Shaping a minibinder for a Streptomyces anti-sigma factor antagonist

A cysteine at the start of a helix sits in the middle of this site on a Streptomyces anti-sigma factor antagonist, with leucines and charged residues around it. The binder is a 68-residue, three-helix miniprotein. All structures and effects on binding here are computed, not measured.

Target: MGAMMRHPTYDIRERTVNDNTVIELSGELDLMASTELVACLDAVCEAVPSRLVLDLRRVTFLDCSGLALLCRIRNRLAGGRGQLLLVLDDTRHRRLLRLTGLSDTFDIVTDVATALTRTSPPGRSDTSADGGI

Starting binder: MSDDLYEKLKKAFKELLEKYKEIFKSMSREERREVRYEFTEKLAKLIREMLKIGDDEKVIEFFFNEIA

A model of the two together, with the target as the first chain:
């Protein structure tokens, strides 16, 4: 009996690791999912002391509604309470960020371990153009 | 000013978004799988064009408010 009530197209899990809140999103982060997740993620932003990690590696589809939700979360955290890190390694989702012009809006890493050890970027990344070598 | 171009981009975004929302009403989840990427890509490019000529913070707010 599928009375488990979870949404058939997405799932969200929360855990705390060393004062970092890690949210794992999975499935389709589209218009419906984004609308339903807003209140939950707003509450998470209220509770975050320093850093929120959104793990998007199990997201199978991301559209502009999902991106708008990510922008909302970033803006709420930028109000001075915390920092948002995205864990994202899917080339299609990274391409969407490039297509929108929002790649530099987010701090993006490819695994949770890196997100948990990442110091905050300097006030604004100067992009230290020498970074490759 | 560039008000005319920016307003045209906003109108194009809103019109395309309405077509995308119609897909959720008129197509099954399986049927949507093929076309949703094309719509998402086109919507994304409109946001990028708006970011080129508008204030970043205002464009991001428009983007969020229209979708959310």
């Amino acid at each position: 009996m599928g009375a488990m009530m979870r949404h058939p197209t997405y799932d969200i899990r929360e855990r705390t690791v060393n004062d970092n809140t890690v949210i794992e999103l999975s499935g389709e982060l589209d218009l419906m999912a984004s609308t339903e997740l807003v209140a939950c993620l707003d509450a998470v932003c209220e509770a975050v002391p320093s850093r929120l990690v959104l793990d998007l590696r199990r997201v199978t589809f991301l559209d502009c509604s999902g991106l708008a939700l990510l922008c909302r979360i970033r803006n709420r955290l930028a109000g001075g309470r915390g920092q948002l890190l995205l864990v994202l390694d899917d080339t299609r989702h990274r391409r969407l960020l490039r297509l929108t012009g929002l790649s530099d809006t987010f701090d993006i890493v490819t695994d949770v371990a890196t997100a948990l050890t990442r110091t905050s970027p300097p006030g604004r990344s100067d992009t230290s153009a020498d970074g490759g070598i | 000013m560039s008000d005319d171009l920016y307003e045209k981009l906003k109108k194009a975004f809103k019109e395309l978004l309405e077509k995308y929302k119609e897909i959720f009403k008129s197509m099954s989840r399986e049927e949507r799988r093929e076309v949703r990427y094309e719509f998402t890509e086109k919507l994304a490019k409109l946001i990028r064009e708006m970011l080129k000529i508008g204030d970043d913070e205002k464009v991001i707010e428009f983007f969020f408010n229209e979708i959310a």

Mutations are always in the binder, and each mutant is built from and compared with the best design so far.

Problem: What does Y37E, in helix 2, do?

Solution: The mutant outperforms the start in silico, and Glu37 is kept. Both tyrosine and glutamate lie against target Phe61, so the contacts leave the gain unexplained.

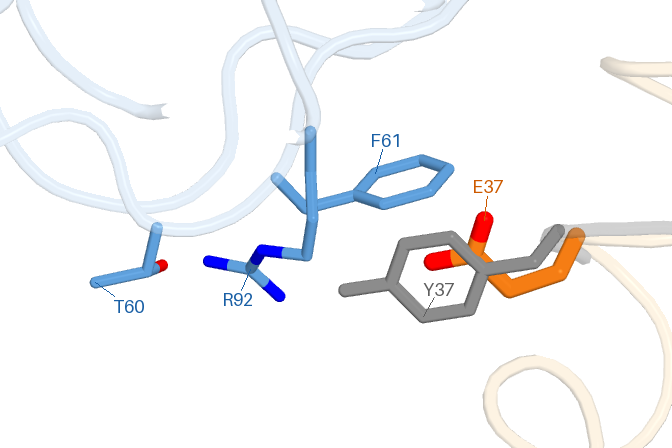
Y37E near target Phe61 and Arg92, with the old side chain gray, the new one orange and target residues blue. Throughout, dashed lines are the polar contacts of just the one model drawn; some don't hold up in repeat predictions, and the text doesn't count them.

Problem: How does R36Q, next door, fare?

Solution: It comes out far behind in the prediction. Glutamine still touches target Phe61 but cannot keep arginine's salt bridge to target Glu28, a loss that may matter in this setting.

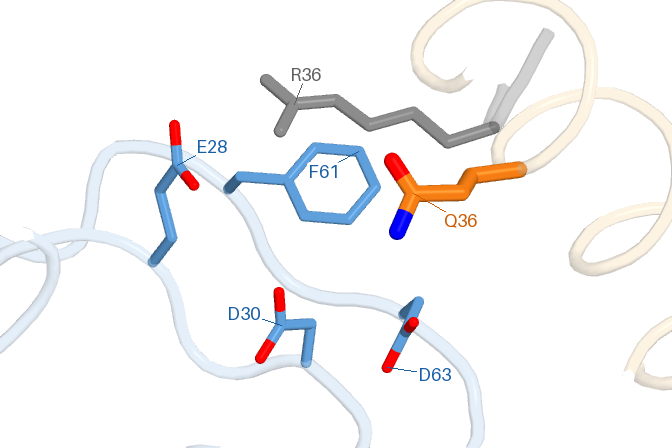
R36Q with target Glu28, Asp30 and Phe61.

Problem: What follows from E61D in helix 3?

Solution: The prediction hardly moves, and Glu61 stays. It has no stable partner, and aspartate only grazes target Asn75.

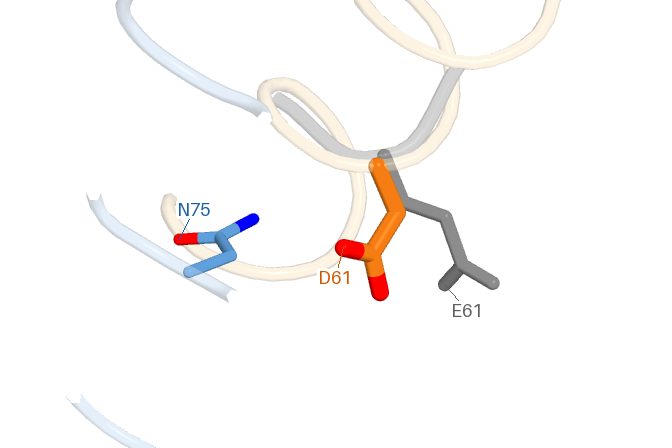
E61D with target Asn75.

Problem: What happens with R48F in helix 2?

Solution: The modelled interface improves, and Phe48 is adopted. Like arginine, the ring rests on target Leu99 and Thr100, and it also reaches Gly101. Binder Glu57 gains a salt bridge to target Arg74. Either change could contribute.

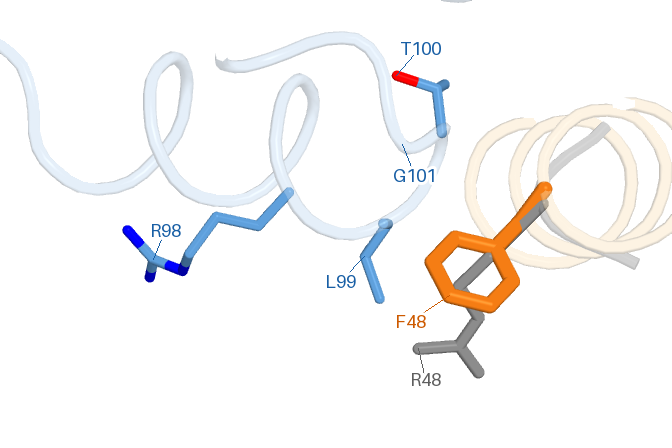
R48F with target Leu99, Thr100 and Gly101.

Problem: What does R36Q do with Phe48 present?

Solution: It comes out about level in silico, and Arg36 stays. The bridge to target Glu28 goes again, but glutamine now hydrogen-bonds to target Asp30, perhaps compensating. A mutation's cost can depend on its background.

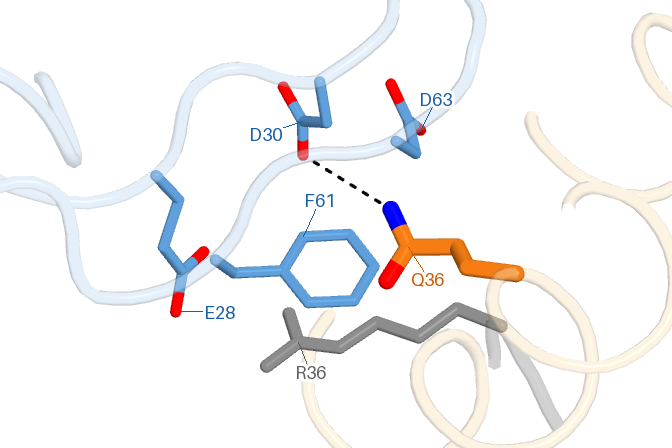
R36Q with target Glu28, Asp30 and Phe61.

Problem: How does F24S, in helix 1, compare?

Solution: It is predicted to impair binding severely. The ring covers target Asp30, Leu31 and Met32, while serine holds none of them, probably leaving a greasy patch bare.

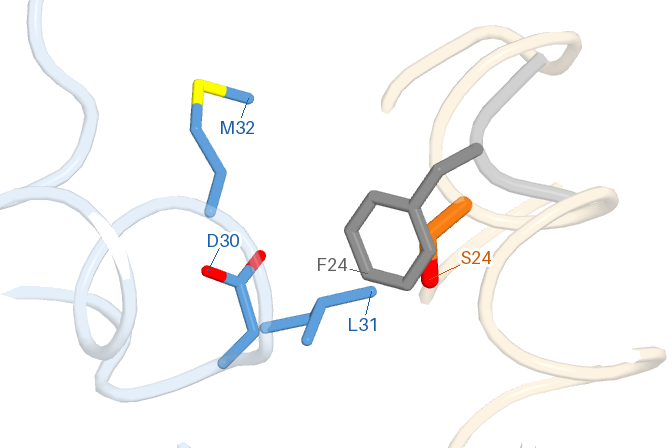
F24S with target Asp30, Leu31 and Met32.

Problem: What comes of R36V, E37D and A44N in helix 2, plus E57F in helix 3?

Solution: The mutant underperforms badly in silico, with no reliable placement on the target. It removes the charges that pair with target Glu28 and Arg74 and puts a polar group by target Leu99, but no single cause can be isolated.

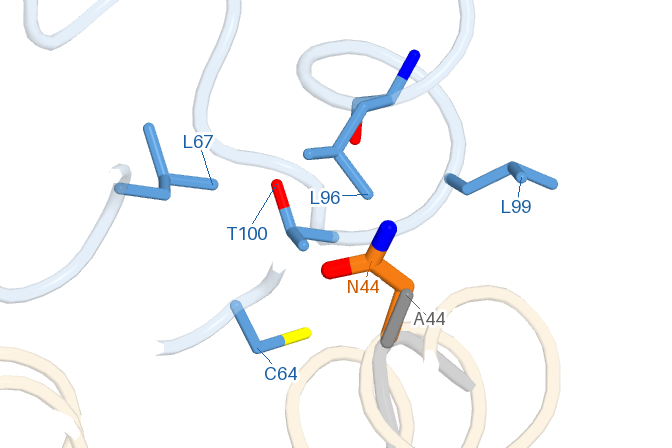
A44N, laid onto the earlier pose, with target Leu96, Leu99 and Thr100.

Problem: What about F24L in helix 1?

Solution: The modelled interface deteriorates sharply. Although hydrophobic, leucine loses the ring's hold on target Asp30, Leu31 and Met32, suggesting that reach and shape matter here.

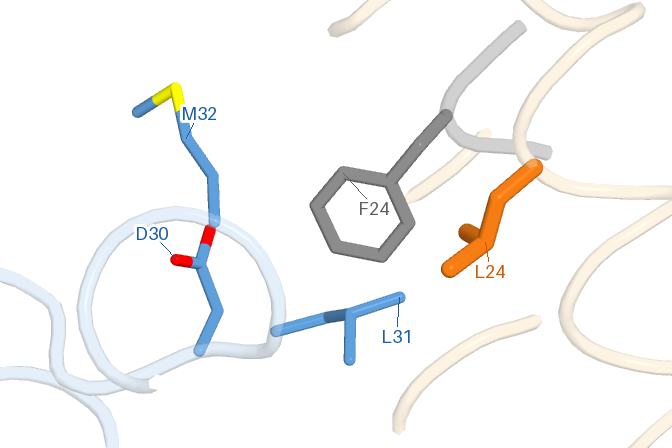
F24L with target Asp30, Leu31 and Met32.

Problem: How do Y20T, R36F, E57Q and I67Q, spread over all three helices, fare?

Solution: They fall far behind in the prediction, and the binder's position becomes uncertain. Tyr20's hydrogen bond to target Asp63, the salt bridges of Arg36 and Glu57, and Ile67's nonpolar packing are all at stake, so blame cannot be assigned.

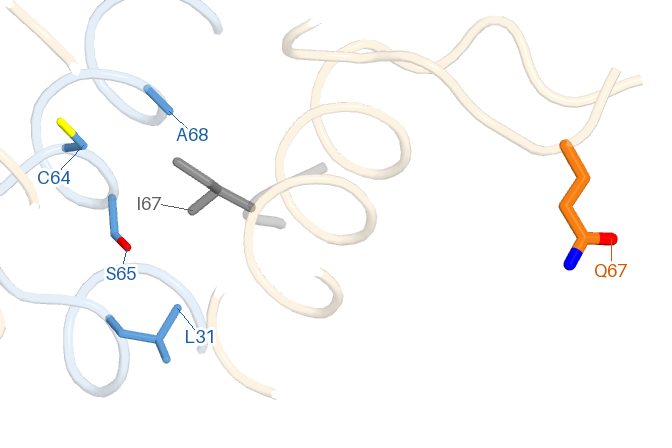
I67Q, laid onto the earlier pose, with target Cys64, Ser65 and Ala68.

Problem: What does K21M do in helix 1?

Solution: It is predicted to impair binding greatly. Methionine leans on target Leu31, which lysine only brushes, but binder Tyr20 loses target Asp63 and binder Phe24 loses target Asp30. The local gain seems to unsettle its neighbours.

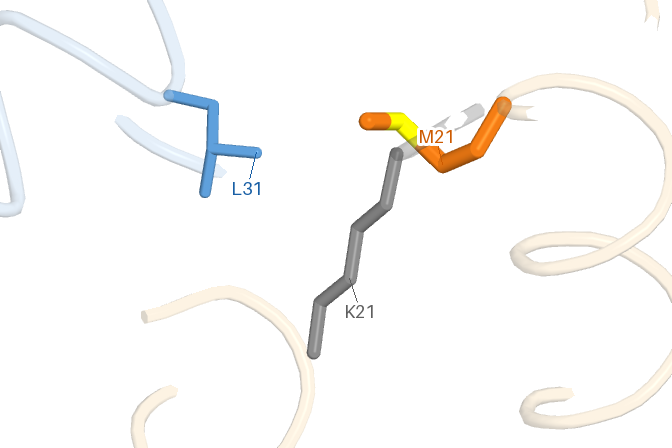
K21M with target Leu31.

Problem: What is the effect of R29G, early in helix 2?

Solution: The mutant underperforms by a wide margin in silico. Arginine lies on target Thr9 and pairs with target Glu28. Glycine does neither and may also loosen the helix.

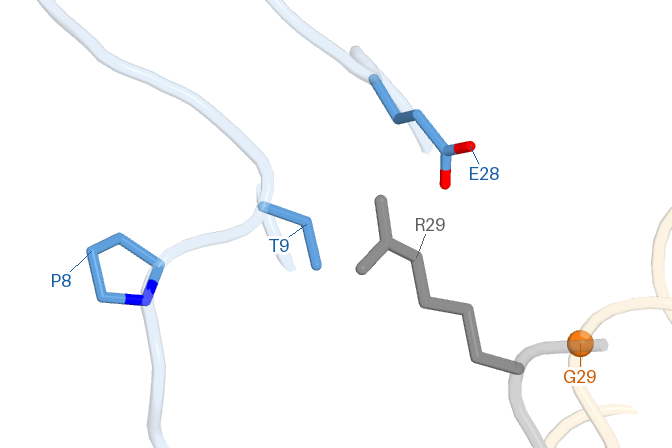
R29G with target Thr9 and Glu28.

Problem: How does E57I, in helix 3, turn out?

Solution: The modelled interface deteriorates markedly. The salt bridge to target Arg74 disappears, and binder Phe63 and Phe64 slip off target Cys71. The charge pair may help seat this helix.

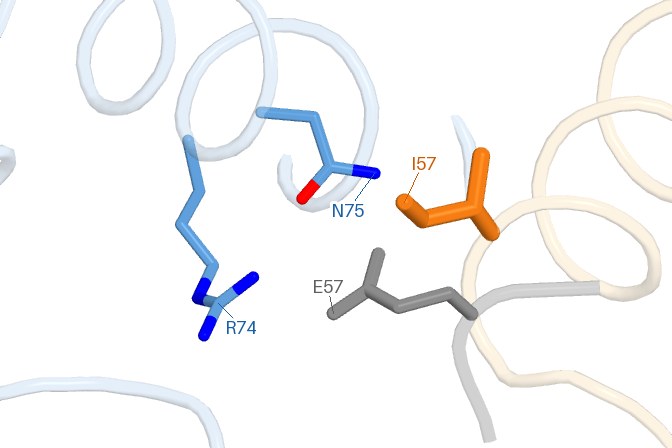
E57I with target Arg74 and Asn75.

Problem: What happens when F24M in helix 1 joins E57V, F64L and I67M in helix 3?

Solution: The mutant comes out behind in the prediction. Binder Leu64 and Met67 retain most of the old packing, but Met24 leaves the patch around target Leu31, and Val57 cannot pair with target Arg74. These losses are plausible causes, though not separable.

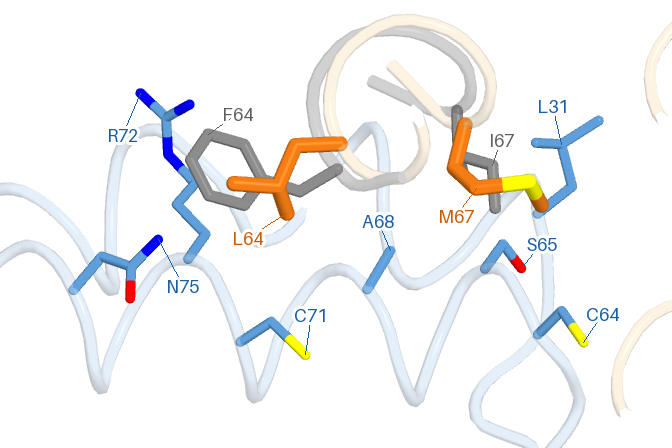
F64L and I67M with target Cys64, Ala68, Cys71 and Arg72.

Problem: How does K21L fare in helix 1?

Solution: It underperforms heavily in silico, yielding no trustworthy pose. Lysine's faint contact with target Leu31 does not explain this, but both hydrophobic replacements are predicted to be costly.

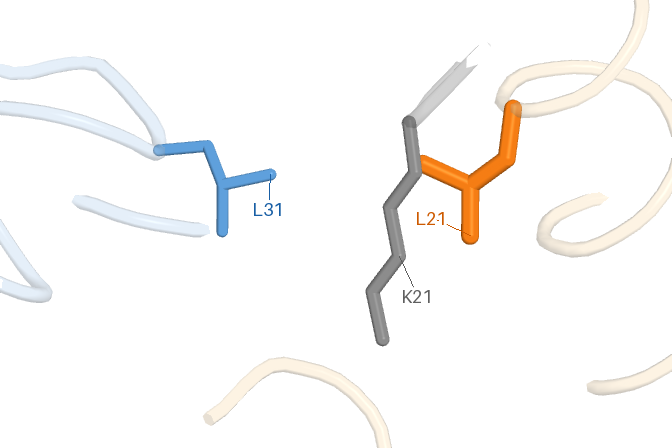
K21L with target Leu31.

Problem: What follows from A44Y, midway along helix 2?

Solution: It is predicted to impair binding severely, and no dependable complex emerges. Alanine fits against target Leu99 and Thr100, where a tyrosine probably lacks room.

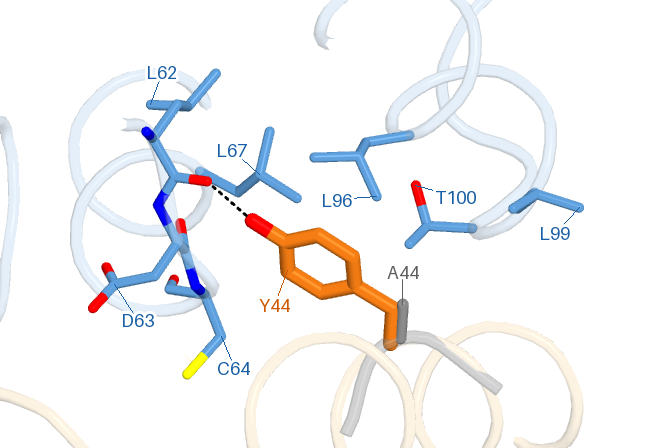
A44Y with target Leu96, Leu99 and Thr100.

Problem: What do F24L in helix 1 and K58E, F64S and I67V in helix 3 do together?

Solution: The mutant roughly ties in the prediction and is not kept. Binder Leu24 again loses its patch, and position 58 stays off the interface. Ser64 hydrogen-bonds to target Asn75, while Val67 shifts toward target Ser34, Val38 and Leu69. Since F24L alone is so costly, the other mutations apparently offset it.

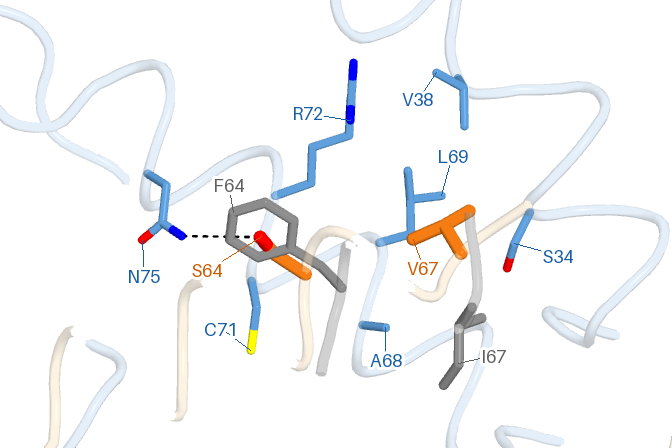
I67V and F64S with target Val38, Leu69, Cys71 and Asn75.

Problem: What results from E37F, A44N and F48Y in helix 2, with I60L in helix 3?

Solution: The mutant lands far behind in silico, without a credible docking. Crowding of target Leu99 and Thr100 by Asn44 would fit the A44Y result, but the other mutations could equally be responsible.

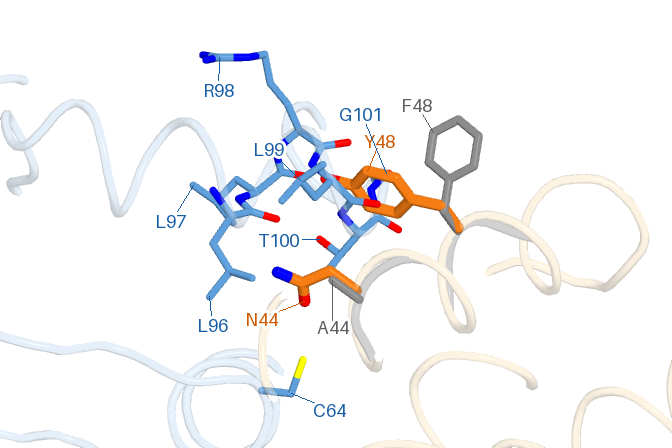
F48Y and A44N, laid onto the earlier pose, with target Leu99, Thr100 and Gly101.

Problem: How do L43Q and F48R in helix 2 fare with F64A and I67V in helix 3?

Solution: The modelled interface improves, and all four are kept. Gln43 retains leucine's contact with target Cys64. The restored Arg48 hydrogen-bonds to the backbone at target Arg98 and, through its own backbone, Thr100. Ala64 still touches target Cys71 and Arg72, while Val67 trades target Cys64 and Ser65 for Leu69. Smaller side chains may let helix 3 settle better, but the credit belongs to the set.

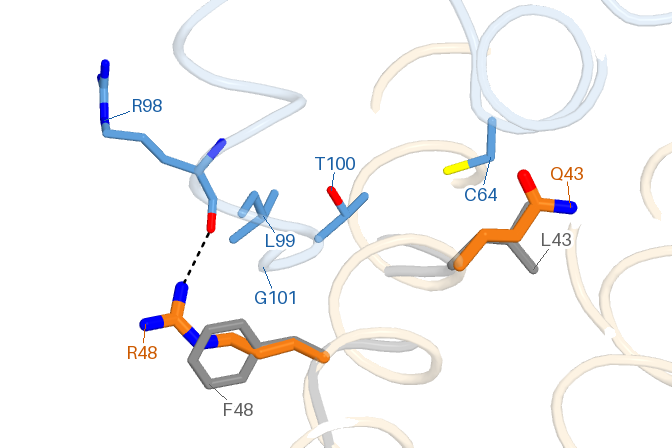
F48R and L43Q with target Cys64, Arg98, Leu99 and Thr100.

Problem: What does I53V, late in helix 2, do?

Solution: Predicted binding is essentially unchanged, and Ile53 stays. Neither side chain makes lasting contact with the target.

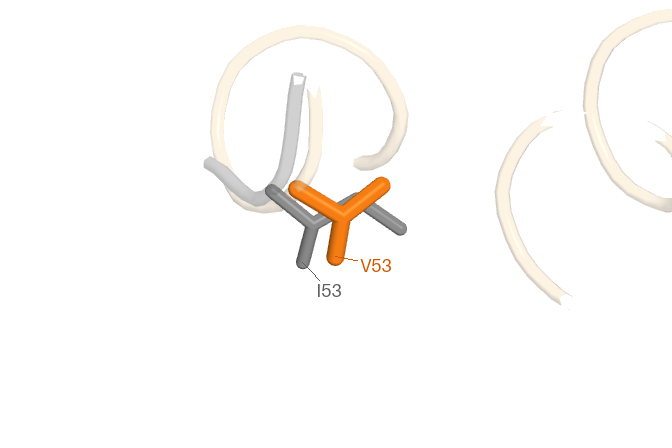
I53V, with no target residue close enough to draw.

The best design overall carries Y37E, L43Q, F64A and I67V, with position 48 back at arginine. It far outperforms the start in silico, and its interface is modelled with confidence.

Final binder: MSDDLYEKLKKAFKELLEKYKEIFKSMSREERREVREEFTEKQAKLIREMLKIGDDEKVIEFFANEVA

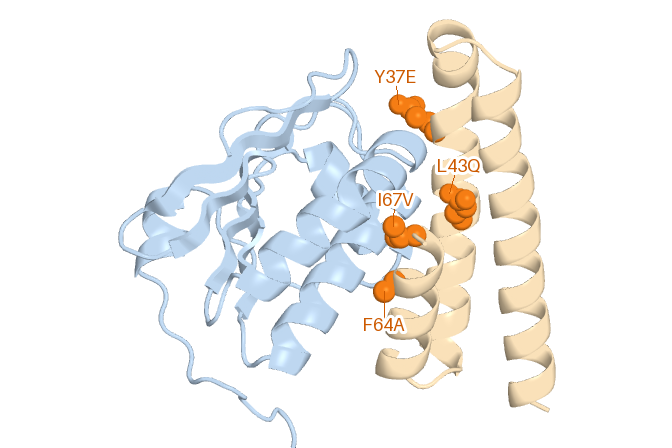
The final complex, target pale blue and binder pale orange, with side chains that differ from the start as orange spheres.

For helix 1, the predictions favor Phe24 over target Leu31 and Met32, Tyr20 hydrogen-bonded to target Asp63, and lysine at 21. Avoid hydrophobic replacements at 21, and shrinking Phe24 on its own.

In helix 2, they favor positive side chains facing target Glu28, especially Arg29, with Arg36 dispensable in one background. Glutamate is preferred to tyrosine at 37. Position 44 should stay small against target Leu99 and Thr100, while 48 accepts phenylalanine or arginine depending on context.

In helix 3, they favor Glu57 opposite target Arg74 and retain Ile60 and Phe63 against target Cys71 and Leu102. Small residues at 64 and 67 do well in combination with Gln43 and Arg48. Above all, avoid bulk at 44 and the loss of charge at 29 or 57.